Interviewer: The target is a cyclic nucleotide-binding domain-containing protein from Sphaerotilaceae, and the binder is a 91-residue minibinder.

Target sequence: MTADTTAVQALCANFPGLTPPVALASRLDALLPCRRLAAGQVLFAQGQAPNACYMVEAGEIEARFAALDGRMSVLEHVRAPRLFGLAAFVTGKPSRYEAAAVADSRVWVIGAPAYRVLMDDWPGFARALMREFAERFEGNLRLLEAARHLSAPERFAVALRQLATERAGPPDAEGWRELKATQAELARLAHLSRQTVNQLLRAGQAEGGLRLRYGRIALRV

Starting binder sequence: MSDIREQLFKILDMLKDILKELLKGPGNDKKEAMKLEKKFEKIQEKLKEPFQEFDDDDDEELQELLQQLLLVYYQMEDVLVMFFILFRFFR

Co-folded model of the target and the binder:
Amino acid sequence: MTADTTAVQALCANFPGLTPPVALASRLDALLPCRRLAAGQVLFAQGQAPNACYMVEAGEIEARFAALDGRMSVLEHVRAPRLFGLAAFVTGKPSRYEAAAVADSRVWVIGAPAYRVLMDDWPGFARALMREFAERFEGNLRLLEAARHLSAPERFAVALRQLATERAGPPDAEGWRELKATQAELARLAHLSRQTVNQLLRAGQAEGGLRLRYGRIALRV
Amino acid sequence: MSDIREQLFKILDMLKDILKELLKGPGNDKKEAMKLEKKFEKIQEKLKEPFQEFDDDDDEELQELLQQLLLVYYQMEDVLVMFFILFRFFR
């Protein structure tokens, strides 16, 4: 970051259109430390009962879990702006997943005092957070229903459209919009093998509807 | 293979039923809200069953479906927690 972002500025980035009362800002800035994580560092382990929830400021956190066969499976890549880890913190139950930095990262730490201020003293914050979580749920529910009813190319198209809605930048002069995504992410979202996703991406590129770059996809429409 | 896929979609239907009941409003009735939470927690055990004995060569699509279903499960956990906070079932 070129300038120090305050905790309140980071919170507002997470919830566009939500503005704290002026009196609240200095209280929140005093209660929300920012923590640095090196690549590979674990923020909290699967099975740990965390004493905070978190908000990504910079970098990338993986939410992942050890399956019964011992392999680590990635649930989600968490990038700014995004709050995470709420359920285990609020309920006091052991976390169902591990959170680890996969790049040098900074996270805001939302402990109990800050949590109470956010939920009790910032009008509309709890409803904004509920809306965000409902939108995450509904988006992924839509992807799963597509997997139930649609063909592989149709599921792929639904997943791409959803990623474009969530991530794509504005169109360039030729009408191309670019988004950051990996083939592994697309496979998860479309409920397809990586082999099938690779075939569909290459077909789309050959037909002129997609352009592929390292970790990025450009598309028109 | 189709039995496992069908099991995963039955689990999805159970999650949808919990959401439907949540939206109907156990909101005044803590006992009914806690019953929904117990149903939700039991679904996690059912999610572990399909991990058994996948064949490595042809099960990648089912593994991705299971992982995505697990993500949806954890996202619904966040929704449930926020619901309980807003209706003051947690302190």
């Amino acid at each position: 970051m070129t300038a120090d972002t305050t905790a309140v500025q980071a919170l507002c980035a997470n919830f566009p259109g939500l503005t704290p009362p002026v009196a609240l800002a200095s209280r929140l800035d005093a209660l929300l430390p920012c923590r640095r994580l090196a690549a590979g560092q674990v923020l909290f382990a699967q099975g740990q009962a965390p004493n905070a929830c978190y908000m990504v400021e910079a970098g990338e956190i993986e939410a992942r879990f050890a399956a019964l066969d011992g392999r680590m499976s990635v649930l989600e890549h968490v990038r700014a702006p995004r709050l995470f880890g709420l359920a285990a913190f609020v309920t006091g139950k052991p976390s169902r997943y591990e959170a680890a930095a996969v790049a040098d990262s900074r996270v805001w730490v939302i402990g109990a005092p800050a949590y109470r201020v956010l939920m009790d003293d910032w009008p509309g914050f709890a409803r904004a957070l509920m809306r965000e979580f409902a939108e995450r749920f509904e988006g992924n529910l839509r992807l799963l229903e597509a997997a139930r009813h649609l063909s592989a190319p149709e599921r792929f198209a639904v997943a791409l459209r959803q990623l474009a809605t969530e991530r794509a930048g504005p169109p360039d002069a030729e009408g191309w919009r670019e988004l950051k995504a990996t083939q592994a992410e697309l496979a998860r979202l479309a409920h397809l093998s990586r082999q099938t996703v690779n075939q569909l991406l290459r077909a789309g590129q050959a037909e002129g509807g997609l352009r592929l770059r390292y970790g990025r996809i450009a598309l028109r429409v | 293979m189709s039995d496992i896929r069908e099991q995963l979609f039955k689990i999805l239907d159970m999650l949808k039923d919990i959401l439907k009941e949540l939206l109907k409003g156990p909101g005044n009735d803590k006992k009914e809200a806690m019953k929904l939470e117990k149903k939700f927690e039991k679904i996690q055990e059912k999610l572990k069953e399909p991990f058994q004995e996948f064949d490595d060569d042809d099960d990648e699509e089912l593994q991705e479906l299971l992982q995505q279903l697990l993500l949806v499960y954890y996202q619904m956990e966040d929704v449930l927690v926020m619901f309980f906070i807003l209706f003051r079932f947690f302190r």

Every structure and every binding result discussed here is computed, not measured. The first step is p.Leu65Thr + p.Val81Phe, both in the binder's helix 3. How does the pair fare?

Designer: It scores far below the starting design, so neither replacement is kept. Binder Leu65 rests against target His191, while Thr65 only grazes Leu144. Val81 sits on Ala87 and Val90, and Phe81 moves to Thr91. Binder Val79 also loses Met130. One plausible reason is that Thr65 offers less nonpolar surface, but the pair doesn't show which replacement does the harm.

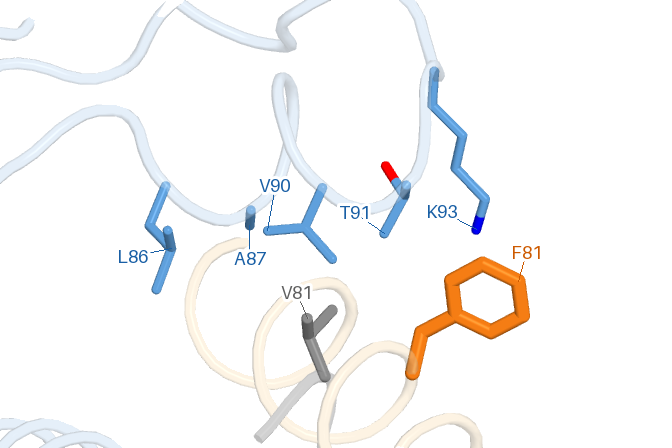
Close-up of p.Val81Phe, with the old side chain in gray, the new one in orange and target residues including Ala87, Val90 and Thr91 in blue. Dashes in these pictures mark polar contacts in a single prediction; some don't hold up in repeat predictions, and the text doesn't count them.

Interviewer: The next step returns to the starting design and makes one replacement in helix 1, p.Phe9Glu. What happens?

Designer: A large predicted loss, so Phe9 stays. In the starting design, its ring lies against target Arg148 and its backbone hydrogen-bonds to the same residue. With Glu9, the model no longer places the binder with confidence, so there are no new contacts to read. An acid near an arginine looks reasonable on charge alone, and the contacts don't explain the result.

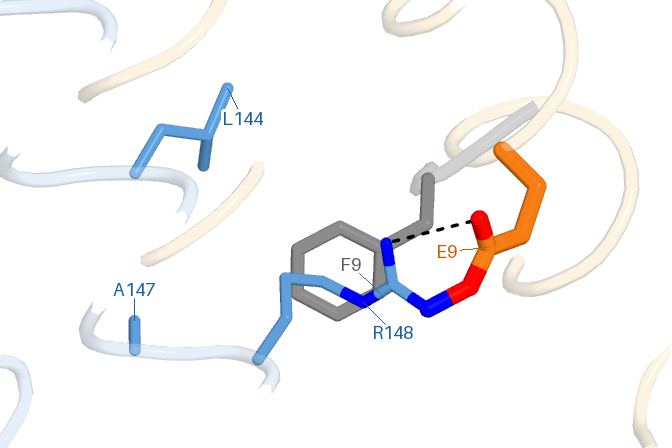
Close-up of p.Phe9Glu, with target residues Leu144, Ala147 and Arg148.

Interviewer: Now two neighbors in helix 3: p.Val72Phe + p.Tyr73Ile.

Designer: The pair is expected to hurt badly, and the best design so far is unchanged. Val72 nestles among target Phe137, Asn140 and Leu144, while Tyr73 only brushes Arg96. With both replaced, the model gives no reliable placement. Phe is much bulkier than Val and may not fit among those three residues, though Tyr73Ile could share the blame.

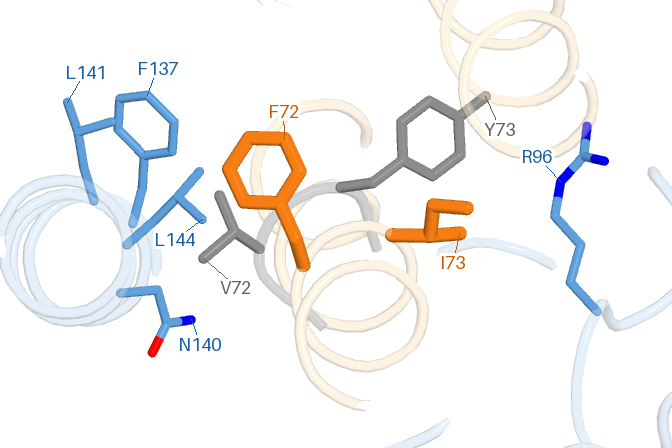
Close-up of p.Val72Phe + p.Tyr73Ile, with target residues including Arg96, Phe137, Asn140 and Leu144.

Interviewer: Staying in helix 3, the next step is p.Glu60Thr + p.Asp78Ala.

Designer: By the score it is inferior, by a plain margin, and it is dropped. Glu60 forms a salt bridge with target Arg194, hydrogen-bonds to that residue's backbone and touches Ser193. Thr60 holds none of this. Ala78 still meets Phe133, as Asp78 does. Binder Glu61 picks up a salt bridge with Arg155 and Phe83 reaches Met130, but Met82 loses Phe133. The missing charge at position 60 is a likely contributor, though the two replacements aren't separated.

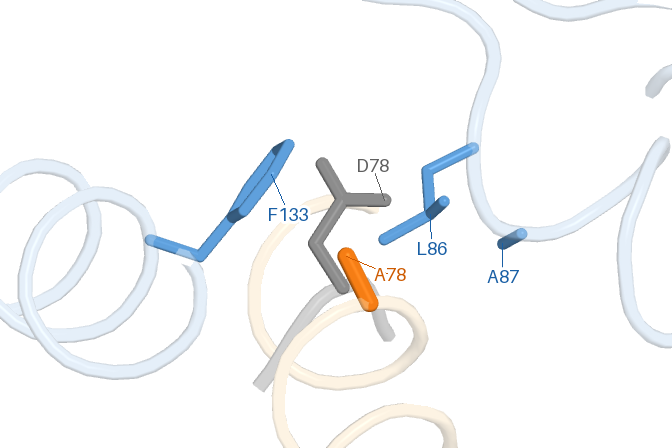
Close-up of p.Asp78Ala, with target residues Leu86, Ala87 and Phe133.

Interviewer: Position 9 comes up again, this time with a helix 3 partner: p.Phe9Asp + p.Gln68Met.

Designer: This scores far below the best design so far, which keeps Phe9 and Gln68. Phe9 has its ring and backbone on target Arg148, and Gln68 lies against Leu144 and His191. The altered binder has no dependable placement. Trading a nonpolar ring for a charged group may contribute, but the effect of Met68 can't be told apart from it.

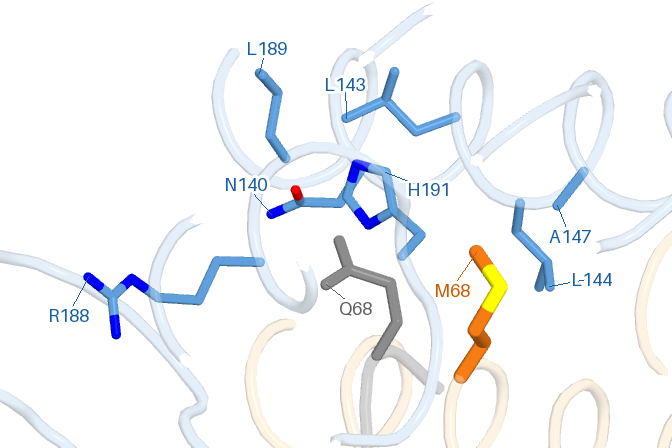
Close-up of p.Gln68Met, with target residues including Asn140, Leu144 and His191.

Interviewer: Next is a single replacement in helix 3, p.Leu71Glu.

Designer: A predicted loss of plain size, so Leu71 remains. Both side chains touch target Leu75, and Glu71 also reaches Arg188. Elsewhere, binder Gln75 loses its packing against Arg136 and Phe137, and Val79 loses Met130. My inference is that a charged group is a poor match for nonpolar Leu75, and that nearby Arg188 doesn't make up for it.

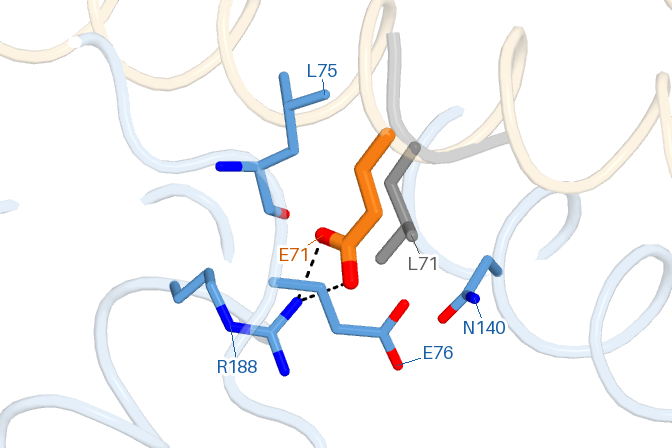
Close-up of p.Leu71Glu, with target residues Leu75, Glu76, Asn140 and Arg188.

Interviewer: Two more helix 3 positions change together: p.Gln75Asp + p.Phe83Trp.

Designer: The pair scores above the starting design by a plain margin. Both replacements carry forward in the new best design so far. Asp75 keeps the contacts of Gln75: target Arg136, Phe137 and a hydrogen bond to Asn140. Trp83, like Phe83, only grazes Met130. Around them, binder Leu12 reaches Glu145, Glu64 reaches His191 and the Gln68 side chain hydrogen-bonds to the backbone of Asn140, while Leu71 leaves Leu75. A negative charge beside Arg136 could help, but the credit can't be divided.

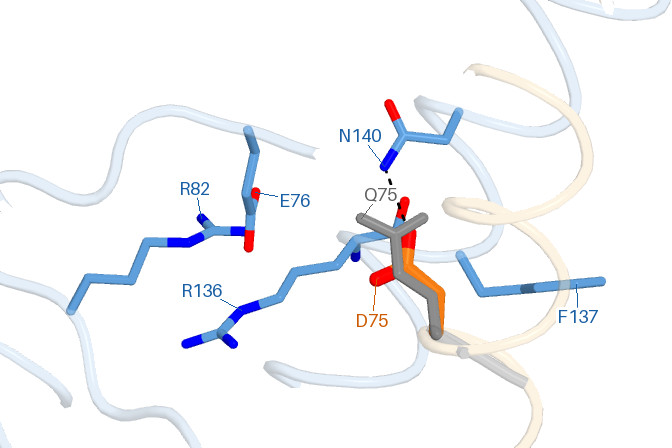
Close-up of p.Gln75Asp, with target residues including Arg136, Phe137 and Asn140.

Interviewer: With Asp75 and Trp83 in place, the next step is p.Glu77Asp + p.Val79Tyr.

Designer: It is expected to hurt, and by a lot, so both are rejected. Glu77 has a salt bridge with target Arg96 and lies on Ala87. Asp77 still touches Arg96 but loses the salt bridge and Ala87. Val79 sits against Met130 and Phe133, whereas Tyr79 finds no lasting contact. The whole binder shifts, and Arg5 and Phe9 lose their hydrogen bonds at Ala147 and Arg148. The shorter acid and the bulkier ring are both possible causes.

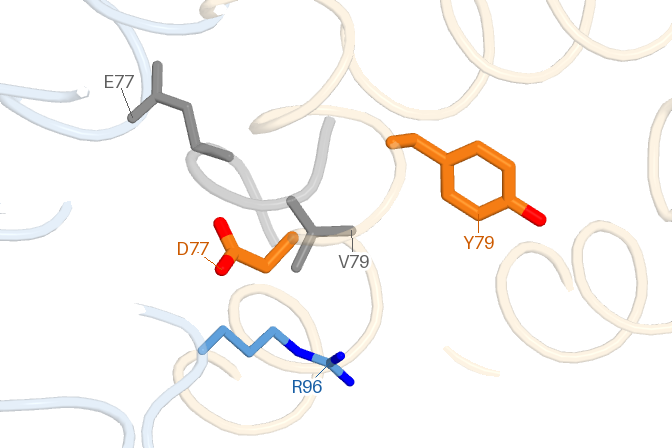
Close-up of p.Glu77Asp + p.Val79Tyr near target Arg96, with the old binder laid onto the new pose.

Interviewer: One change in helix 1 and one in helix 3 now: p.Lys16Asp + p.Leu71Ile.

Designer: Inferior by the score, plainly though not hugely, so Lys16 and Leu71 stay. Lys16 pairs with target Glu145 and covers Leu141. Asp16 instead puts a second negative charge near Glu145, a likely source of repulsion. Leu71 now lies on Glu76 and Asn140, and Ile71 turns to Leu75. Binder Leu15 and Leu19 gain contacts, but Arg5 loses its hydrogen bond to the backbone of Ala147. The share due to Ile71 is unknown.

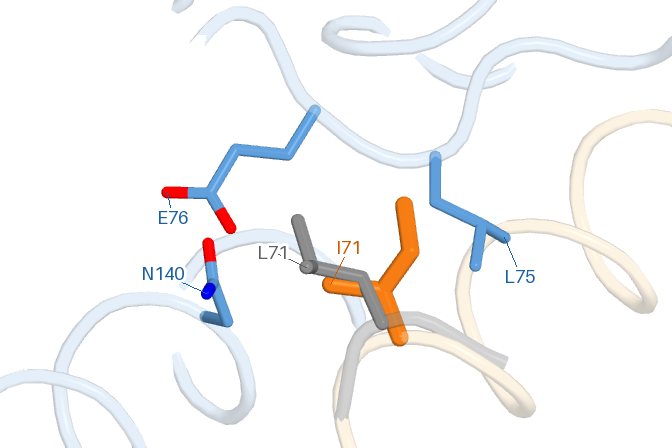
Close-up of p.Leu71Ile, with target residues Leu75, Glu76 and Asn140.

Interviewer: Gln68 is replaced again, with a different partner: p.Gln68Ile + p.Ile85Leu.

Designer: A large predicted loss, and nothing carries over. Ile68 stays against target Leu144 and His191 but can't keep the side-chain hydrogen bond to the backbone of Asn140. Leu85 has the same faint contacts as Ile85, with Val90, Tyr115 and Met119. Farther away, the salt bridge between binder Glu41 and target Lys93 disappears. Losing a polar group at position 68 may matter, though position 85 changes too.

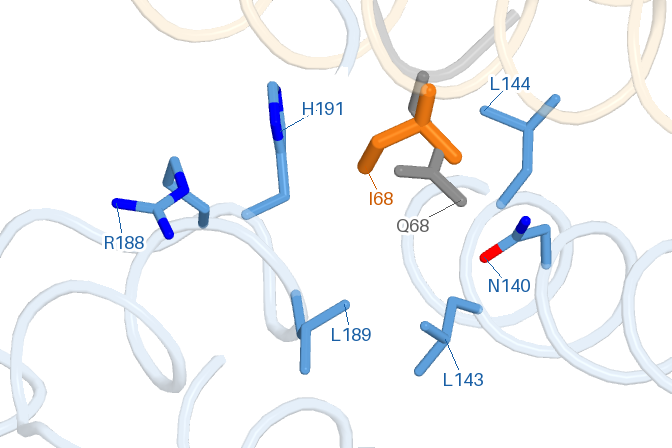
Close-up of p.Gln68Ile, with target residues including Asn140, Leu144 and His191.

Interviewer: Back to helix 1 for a single replacement, p.Leu19Phe.

Designer: This one is superior by the score, by a plain margin, and Phe19 joins Asp75 and Trp83 in the best design so far. Leu19 touches only target Phe137, while Phe19 covers Ala134, Phe137 and Glu138. Binder Val79 also gains Ala134 and Leu86 gains Arg127, at the cost of Glu60's hydrogen bond to the backbone of Arg194. The larger aromatic side chain probably helps by covering more nonpolar surface.

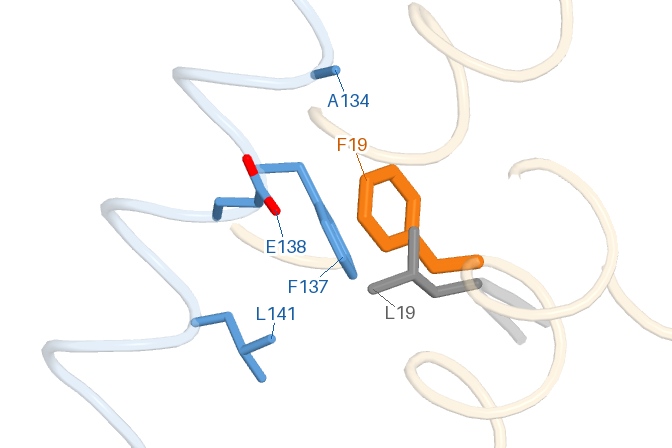
Close-up of p.Leu19Phe, with target residues Ala134, Phe137, Glu138 and Leu141.

Interviewer: Also in helix 1, the next step is p.Leu15Gly.

Designer: It scores far below the best design so far, so Leu15 is retained. Leu15 only grazes target Phe137, and Gly15 only grazes Leu141, so direct contact says little. What changes is the pose, which is now a different one. Glycine makes helices more flexible, so the damage may come through the binder's own shape.

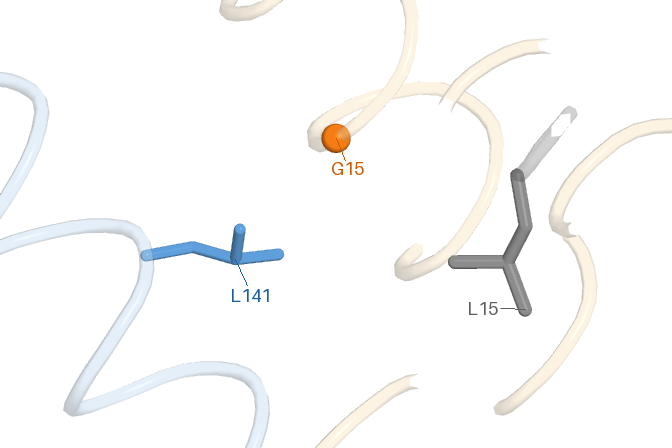
Close-up of p.Leu15Gly near target Leu141, with the old binder laid onto the new pose.

Interviewer: Two helix 3 replacements follow: p.Glu64Ile + p.Tyr74Asp.

Designer: The score barely moves, and the pair isn't adopted. Ile64 touches target Arg188 and His191 just as Glu64 does. Tyr74 lies on Leu75 and Arg96, and Asp74 gives up that packing for a salt bridge with Arg96. Binder Tyr73 gains Arg96, while Gln68 loses its hydrogen bond to the backbone of Asn140 and Leu70 loses Leu75. Gains and losses may roughly cancel.

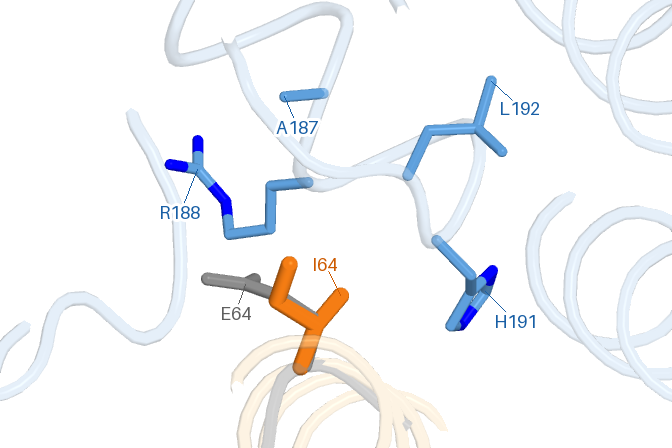
Close-up of p.Glu64Ile, with target residues Ala187, Arg188, His191 and Leu192.

Interviewer: What about p.Leu70Lys, alone in helix 3?

Designer: It is expected to hurt severely, so Leu70 stays. Leu70 sits against target Phe65 and Leu75, two nonpolar side chains. With Lys70, the model can't settle on a placement. A likely reason is that a positive charge is costly to bury against such a greasy patch.

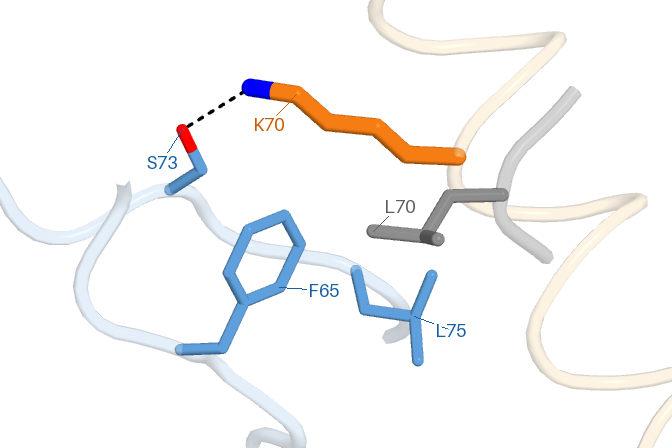
Close-up of p.Leu70Lys, with target residues Phe65, Ser73 and Leu75.

Interviewer: And p.Gln52Asp, in helix 2?

Designer: A large predicted loss, and Gln52 is kept. Neither Gln52 nor Asp52 has a lasting contact with the target, yet the binder ends up in a different pose. The contacts don't explain why.

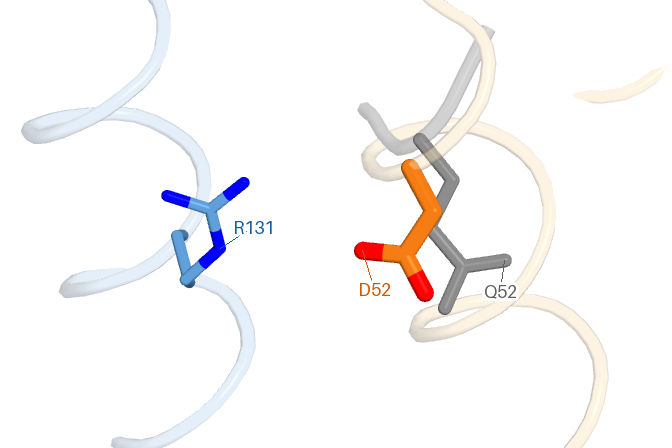
Close-up of p.Gln52Asp near target Arg131, with the old binder laid onto the new pose.

Interviewer: The next step is another single replacement in helix 3, p.Gln67Leu.

Designer: Far inferior by the score, so Gln67 remains. Gln67 hydrogen-bonds to target Ser73 and rests against it. Leu67 can't make that bond and lies on Thr91 instead, in a different overall pose. Losing a polar partner for Ser73 is the likeliest reason.

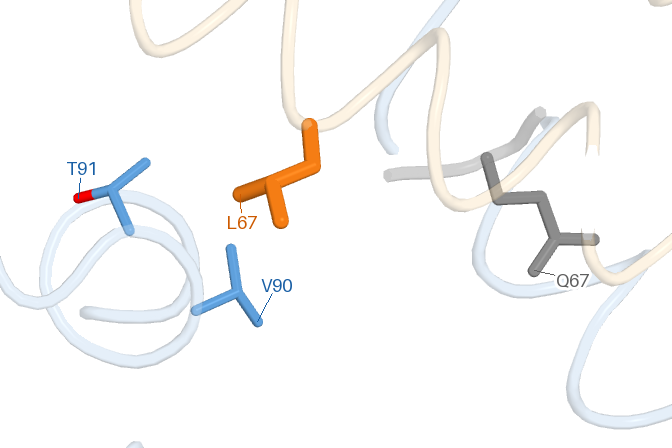
Close-up of p.Gln67Leu, with target residues Val90 and Thr91 and the old binder laid onto the new pose.

Interviewer: Now p.Phe9Gln + p.Leu70Phe, one in helix 1 and one in helix 3.

Designer: No real change is predicted, and the pair isn't carried forward. Phe9 touches target Leu144 and Arg148. Gln9 gives up Leu144 but hydrogen-bonds to Arg148. Phe70 keeps Phe65 and loses Leu75. Binder Arg5 also loses its hydrogen bond to the backbone of Ala147. Both new side chains are uncharged, which may be why they are tolerated here, though one could be masking the other.

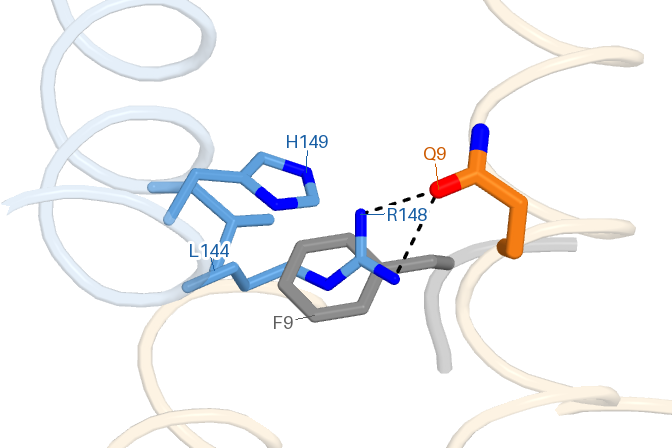
Close-up of p.Phe9Gln, with target residues Leu144, Arg148 and His149.

Interviewer: Which design is the overall best?

Designer: The one carrying p.Gln75Asp + p.Phe83Trp + p.Leu19Phe, which scores far above the starting design.

Final binder sequence: MSDIREQLFKILDMLKDIFKELLKGPGNDKKEAMKLEKKFEKIQEKLKEPFQEFDDDDDEELQELLQQLLLVYYDMEDVLVMWFILFRFFR

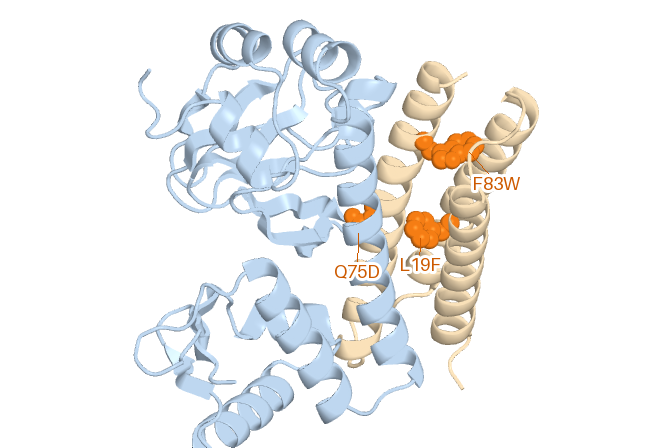
The whole final complex, with the target in pale blue, the binder in pale orange and the side chains that differ from the start as orange spheres.

Interviewer: So what does this target want from a binder?

Designer: The predictions favor a long helix 3 that carries most of the interface, with helix 1 beside it. Position 70 needs an uncharged, nonpolar side chain against target Phe65 and Leu75: Lys fails alone, while Phe is tolerated alongside Gln9. Leu suits position 71 better than Glu does. Position 19 favors a large aromatic over Leu, against Ala134 and Phe137. Met82, never replaced, fills a nonpolar pocket lined by Leu86, Met119, Met130 and Phe133.

Polar positions matter too. Gln67 suits Ser73, and Leu there is costly. Gln68 looks worth keeping near Asn140, although Met and Ile are tried only in pairs. Charges should oppose the target's: Lys16 faces Glu145, Glu60 faces Arg194, Glu77 faces Arg96 and Asp75 lies by Arg136. The evidence for each of these four comes from paired replacements, so it is suggestive only.

At position 9, acids are best avoided. Glu fails alone and Asp fails in a pair, whereas Gln holds level in one. The predictions also advise against glycine at position 15 and Asp at position 52, even though neither site has much contact with the target.